The target is a DUF211 domain-containing protein from a Candidatus Bathyarchaeota archaeon.

Target sequence: MDIRIKRLVIDALKSRECSIIELSKDLCATSGTDEVNVVVTEVDAKTETIRITMLGGSINYEEVAKVVADHGATIKSIDEVNVYRLKAGLDNG

Starting nanobody binder, numbered sequentially along the chain: QVQLVESGGGLVQAEGSLRLSCLVSGDTISGKSMGWYRQAPGKQREFVARILSVGAIIYADSVRGRFTISKDNSKKTLYLQMGSLQPEDTAVYYCRLLSGRSYWGQGTQVTVSS

Every structure and every effect on binding described here is a computed prediction, not a measurement.

## Mutant 1: L98V

Problem: Is the binder change L98V predicted to be deleterious to binding?

Solution: Yes, severely. In the parent, meaning the best design so far, L98 in the CDR3 loop rests against target D70 and H71. With valine, no reliable complex emerges. Valine is also hydrophobic, but it is shorter and may not reach this patch.

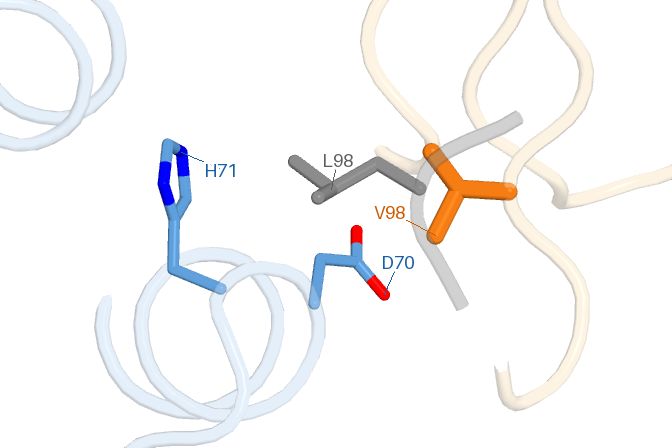
L98V near target D70 and H71, with the old side chain in gray, the new one in orange and target residues in blue. These views use one predicted model apiece and draw its polar contacts as dashes; some don't hold up in repeat predictions, and the text doesn't count them.

## Mutant 2: I58K

Problem: How is the I58K mutant expected to bind compared with the parent?

Solution: Far more weakly. Framework residue I58 lies against target D26 and A29, and the lysine mutant cannot be placed with confidence. A positive charge near an aspartate looks attractive, but this spot seems to value compact nonpolar packing more.

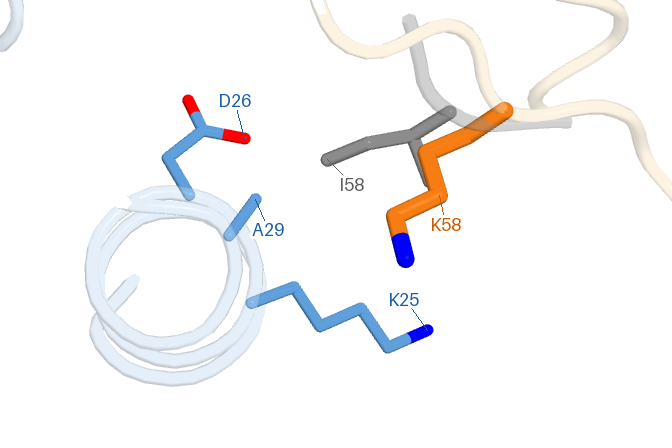
I58K beside target K25, D26 and A29.

## Mutant 3: G100E

Problem: Is predicted binding better, worse or tied with G100E?

Solution: Much worse. The backbone of G100 in CDR3 hydrogen-bonds to the backbone of target D70, whereas the mutant has no convincing binding mode. Glutamate adds bulk and negative charge near an acidic residue, and either could be responsible.

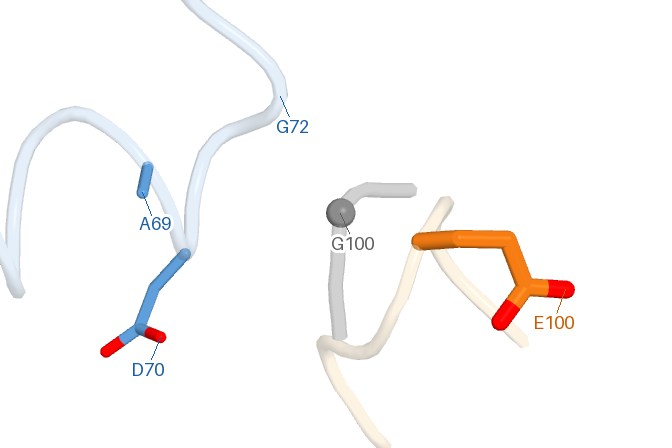
G100E laid onto the parent's pose, with target A69, D70 and G72.

## Mutant 4: R50Y

Problem: What's the computed verdict on R50Y?

Solution: Strongly unfavorable. R50 in CDR2 leans on target E22 and forms salt bridges with E22 and D26. With tyrosine, the binder's placement becomes uncertain, probably because a neutral ring cannot replace arginine's charge pairing.

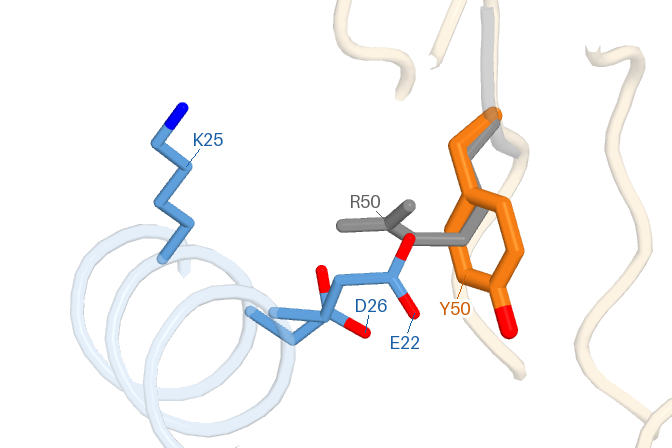
R50Y superimposed on the parent's pose, with target E22, K25 and D26.

## Mutant 5: L98Y

Problem: Would L98Y help or hurt the modelled interaction?

Solution: It would hurt. In CDR3, tyrosine keeps leucine's contact with target D70 but gives up H71, and the backbone hydrogen bond from binder G100 to D70 disappears. The larger ring may push the loop out of position.

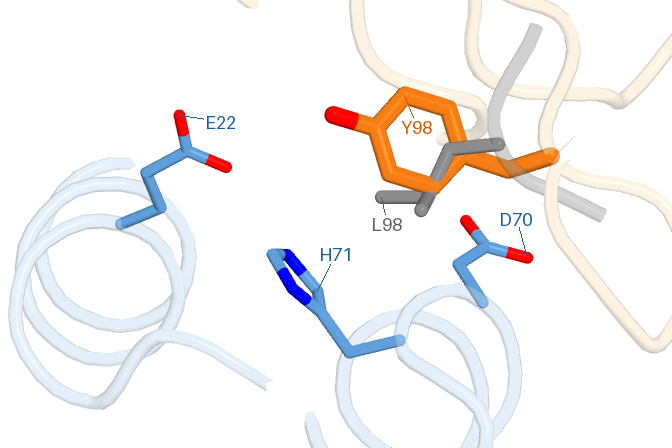
L98Y with target E22, D70 and H71.

## Mutant 6: A56R

Problem: Is A56R expected to harm binding?

Solution: Yes, it is deleterious. A56 in CDR2 touches target A29. Arginine keeps that contact, hydrogen-bonds to the A29 backbone and reaches target S31, but binder V54 loses its packing against target V67. The new contacts apparently fail to repay the cost of accommodating a long side chain.

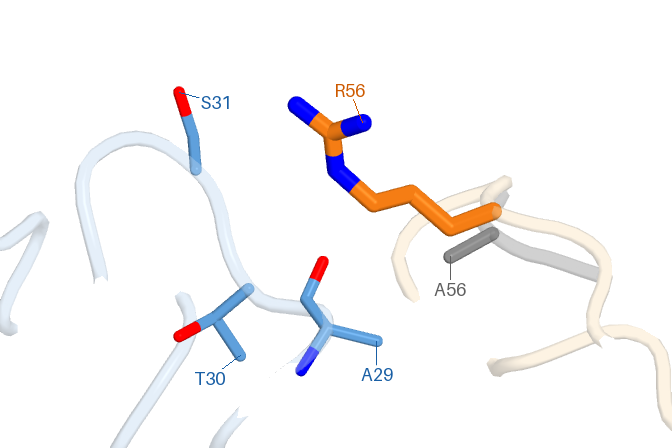
A56R alongside target A29, T30 and S31.

## Mutant 7: V54T

Problem: How does the predicted binding of V54T compare with the parent's?

Solution: It is far weaker. V54 in CDR2 nestles against target E63, K66 and V67, and threonine leaves no dependable bound structure. The two side chains are similar in shape, so the likely problem is a hydroxyl where a methyl group used to pack.

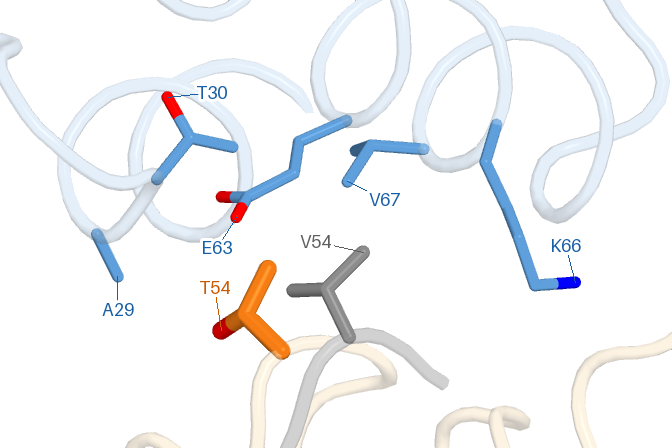
V54T among target A29, T30, E63, K66 and V67.

## Mutant 8: I58L

Problem: Which tag fits the prediction for I58L: better, worse or tie?

Solution: Better. At this framework position, isoleucine contacts target D26 and A29, while leucine lies against target K25. Moving the branch point preserves size and hydrophobicity and may give an easier fit along the helix. I58L is carried forward into the new parent.

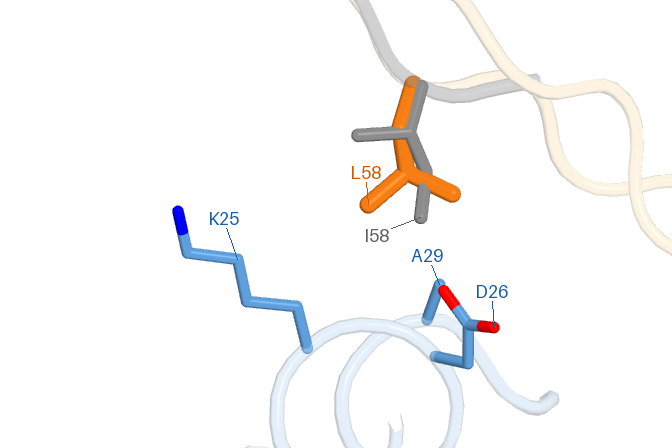
I58L beside target K25, D26 and A29.

## Mutant 9: S53N

Problem: What's the verdict on S53N?

Solution: Unfavorable, with weaker predicted binding. S53 in CDR2 touches target K66 and hydrogen-bonds to target D70. Asparagine retains these interactions, adding packing against D70 and a hydrogen bond to the K66 backbone. The contacts do not explain the loss, a reminder that a busier interface need not be a better one.

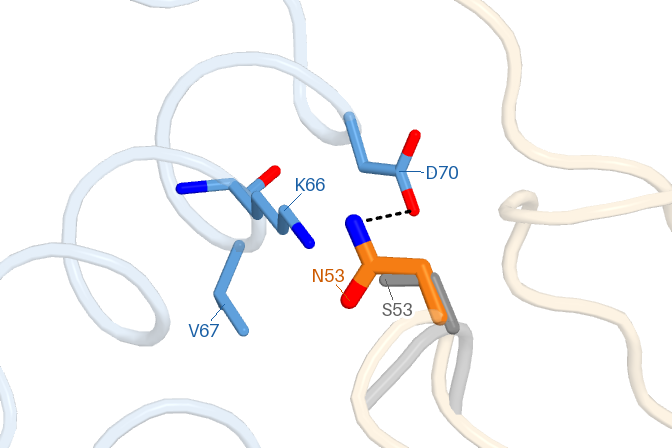
S53N with target K66, V67 and D70.

## Mutant 10: L52Q

Problem: Is L52Q predicted to help or hurt?

Solution: To hurt, and badly. L52 in CDR2 sits against target D26, and the glutamine mutant finds no well-defined docking arrangement. Even a charged target residue offers carbon atoms to pack against, which may suit leucine better than a polar amide.

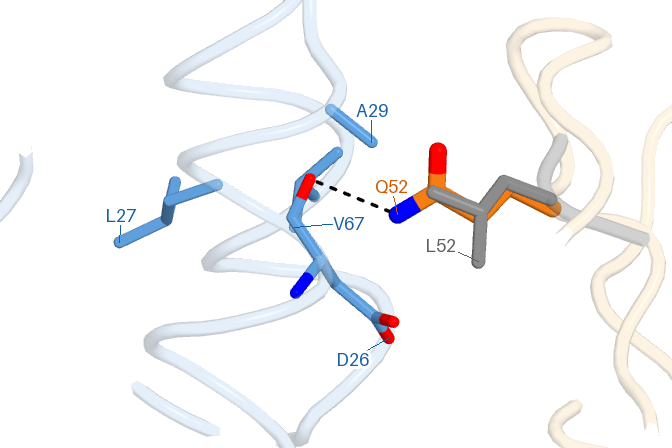
L52Q near target D26, L27, A29 and V67.

## Mutant 11: L98Q

Problem: Is L98Q deleterious to modelled binding?

Solution: Yes, highly so. In CDR3, glutamine trades leucine's packing against target D70 and H71 for a hydrogen bond to the D70 backbone. Binder G100 loses its own bond to that backbone, and binder L58 shifts from target K25 to D26 and A29. The new bond seems a poor substitute for the original loop contacts.

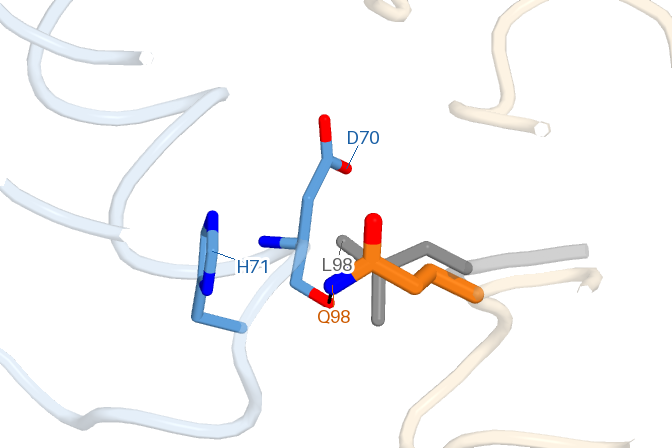
L98Q next to target D70 and H71.

## Mutant 12: V54S

Problem: How is V54S expected to bind relative to the parent?

Solution: Much more weakly. Valine in CDR2 contacts target E63, K66 and V67, but with serine the complex cannot be reliably modelled. Serine is both smaller and more polar, and together with V54T it suggests that this site needs nonpolar surface.

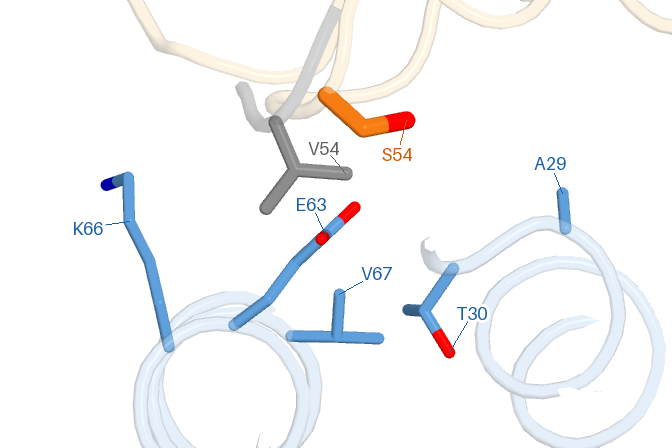
V54S among target A29, T30, E63, K66 and V67.

## Mutant 13: S53D

Problem: Does S53D come out better, worse or tied in predicted binding?

Solution: Far worse. The CDR2 serine meets target K66 and hydrogen-bonds to D70, while aspartate yields no trustworthy placement. It normally cannot donate a side-chain hydrogen bond and probably repels D70, which would explain why the similarly sized but neutral asparagine does less harm.

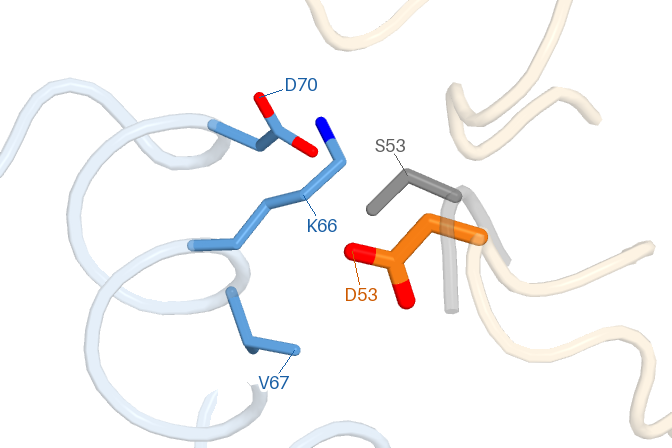
S53D with target K66, V67 and D70.

## Mutant 14: R50Y

Problem: What's the verdict on R50Y now that the parent carries I58L?

Solution: Again unfavorable, with far weaker predicted binding. R50 in CDR2 still forms salt bridges with target E22 and D26, and tyrosine again leaves the binding mode unresolved. The same result in both backgrounds strengthens the case for a positive charge here.

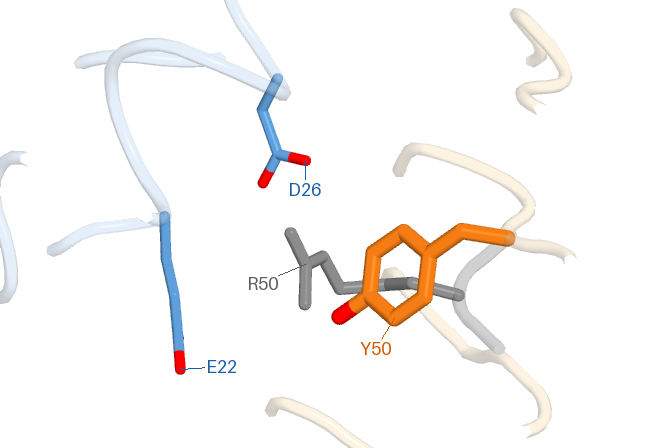
R50Y beside target E22 and D26.

## Mutant 15: G100S

Problem: Would G100S help or hurt the computed interaction?

Solution: Neither, really. Serine preserves the hydrogen bond between the CDR3 backbone and that of target D70. Glycine therefore appears dispensable, with a small neutral side chain tolerated where glutamate is not. The parent keeps G100.

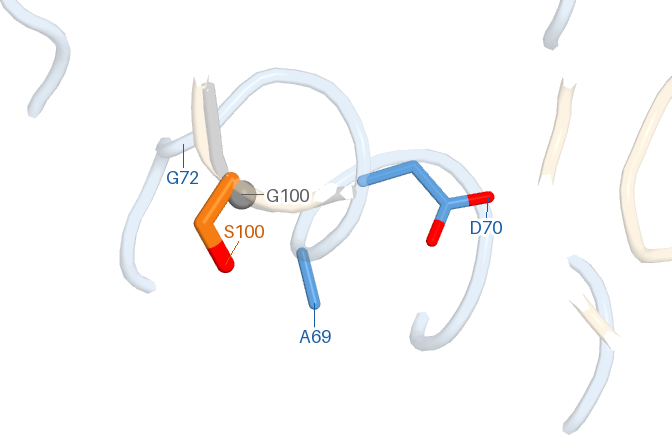
G100S near target A69, D70 and G72.

## Mutant 16: S99D

Problem: Is S99D predicted to be deleterious?

Solution: No, it is advantageous. S99 in CDR3 only grazes target D70, and aspartate puts a like charge close to it. Meanwhile, binder L58 moves from target K25 to D26. These contacts do not explain the gain, since neighboring negative charges would ordinarily repel. S99D joins I58L in the parent.

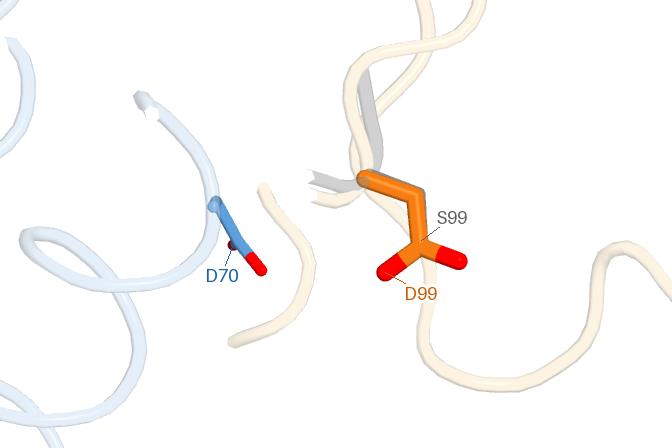
S99D next to target D70.

## Mutant 17: L58D

Problem: How does L58D compare with the parent in modelled binding?

Solution: It is far weaker. Framework L58 rests on target D26, whereas aspartate makes no lasting contact. Binder S33 also loses its hydrogen bond to target D70, and binder V54 parts from target K66 and V67. Lost packing and repulsion from D26 may together unsettle the wider interface.

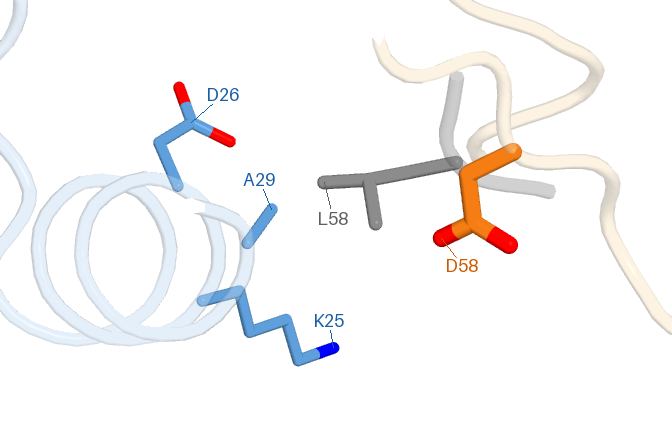
L58D beside target K25, D26 and A29.

## Mutant 18: L58P

Problem: Better, worse or tie: what is the prediction for L58P?

Solution: Much worse. Proline fails to maintain leucine's contact with target D26 and finds no stable replacement. It also lacks a backbone NH and restricts backbone geometry, so it may distort this part of the framework.

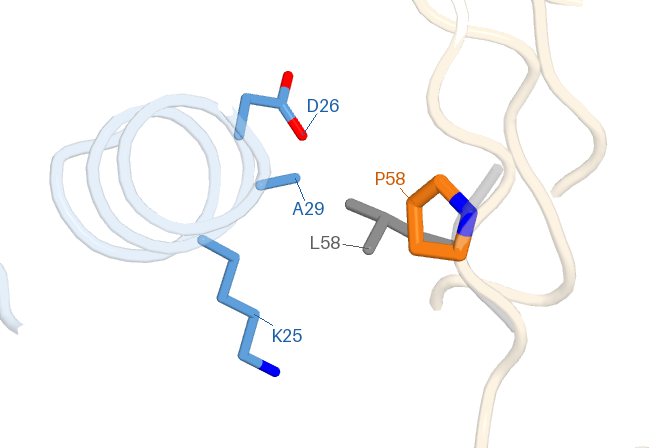
L58P with target K25, D26 and A29.

## Mutant 19: L52H

Problem: Would L52H help or hurt predicted binding?

Solution: It would hurt greatly. The CDR2 leucine presses against target D26, and histidine gives no credible bound arrangement. As with glutamine, a more polar side chain of different shape seems unable to reproduce leucine's fit.

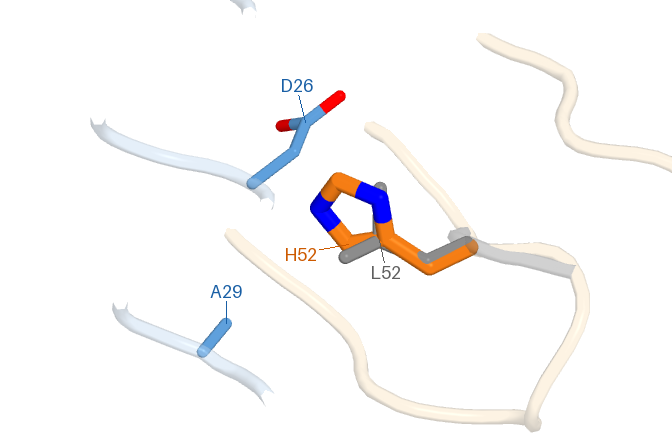
L52H laid onto the parent's pose, with target D26 and A29.

## What the predictions favor

The best design carries I58L and S99D and is predicted to bind far better than the starting nanobody, with a confidently modelled interface.

Final sequence: QVQLVESGGGLVQAEGSLRLSCLVSGDTISGKSMGWYRQAPGKQREFVARILSVGAILYADSVRGRFTISKDNSKKTLYLQMGSLQPEDTAVYYCRLLDGRSYWGQGTQVTVSS

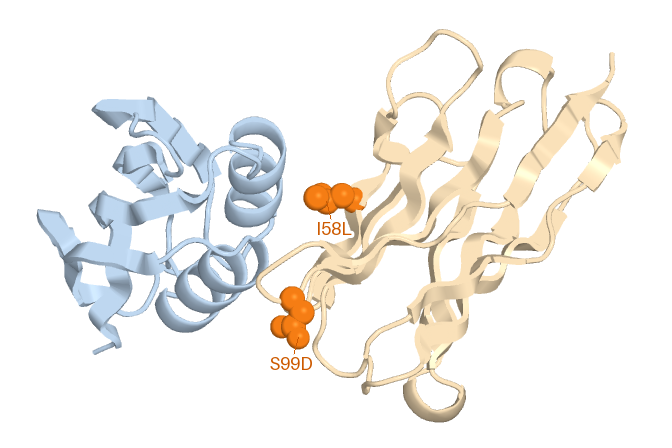
The whole final complex, with the target in pale blue, the binder in pale orange and the changed side chains, L58 and D99, as orange spheres.

The predictions favor a binder that meets the target's acidic helical residues with well-placed charges and hydrogen bonds. Binder R50 pairs with target E22 and D26, while binder R96 and Y37 also engage E22. Target D70 takes hydrogen bonds from binder S33, S53 and the G100 backbone. Serine is preferred to asparagine or aspartate at binder position 53, and glycine or serine suits position 100. The roles of S33, Y37 and R96 rest on modelled contacts alone, as no mutant changes them.

Around these polar contacts, the predictions favor aliphatic binder side chains of the appropriate shape: leucine at 52, 58 and 98, and valine at 54. Alanine does better than arginine at 56.

They disfavor polar or charged replacements at those packing positions, a shorter or bulkier residue at 98, proline at 58 and tyrosine in place of R50. Extra hydrogen bonds do not by themselves improve a design. Negative charge has to be judged site by site: it is strongly disfavored at binder positions 53, 58 and 100, yet aspartate is favored at 99.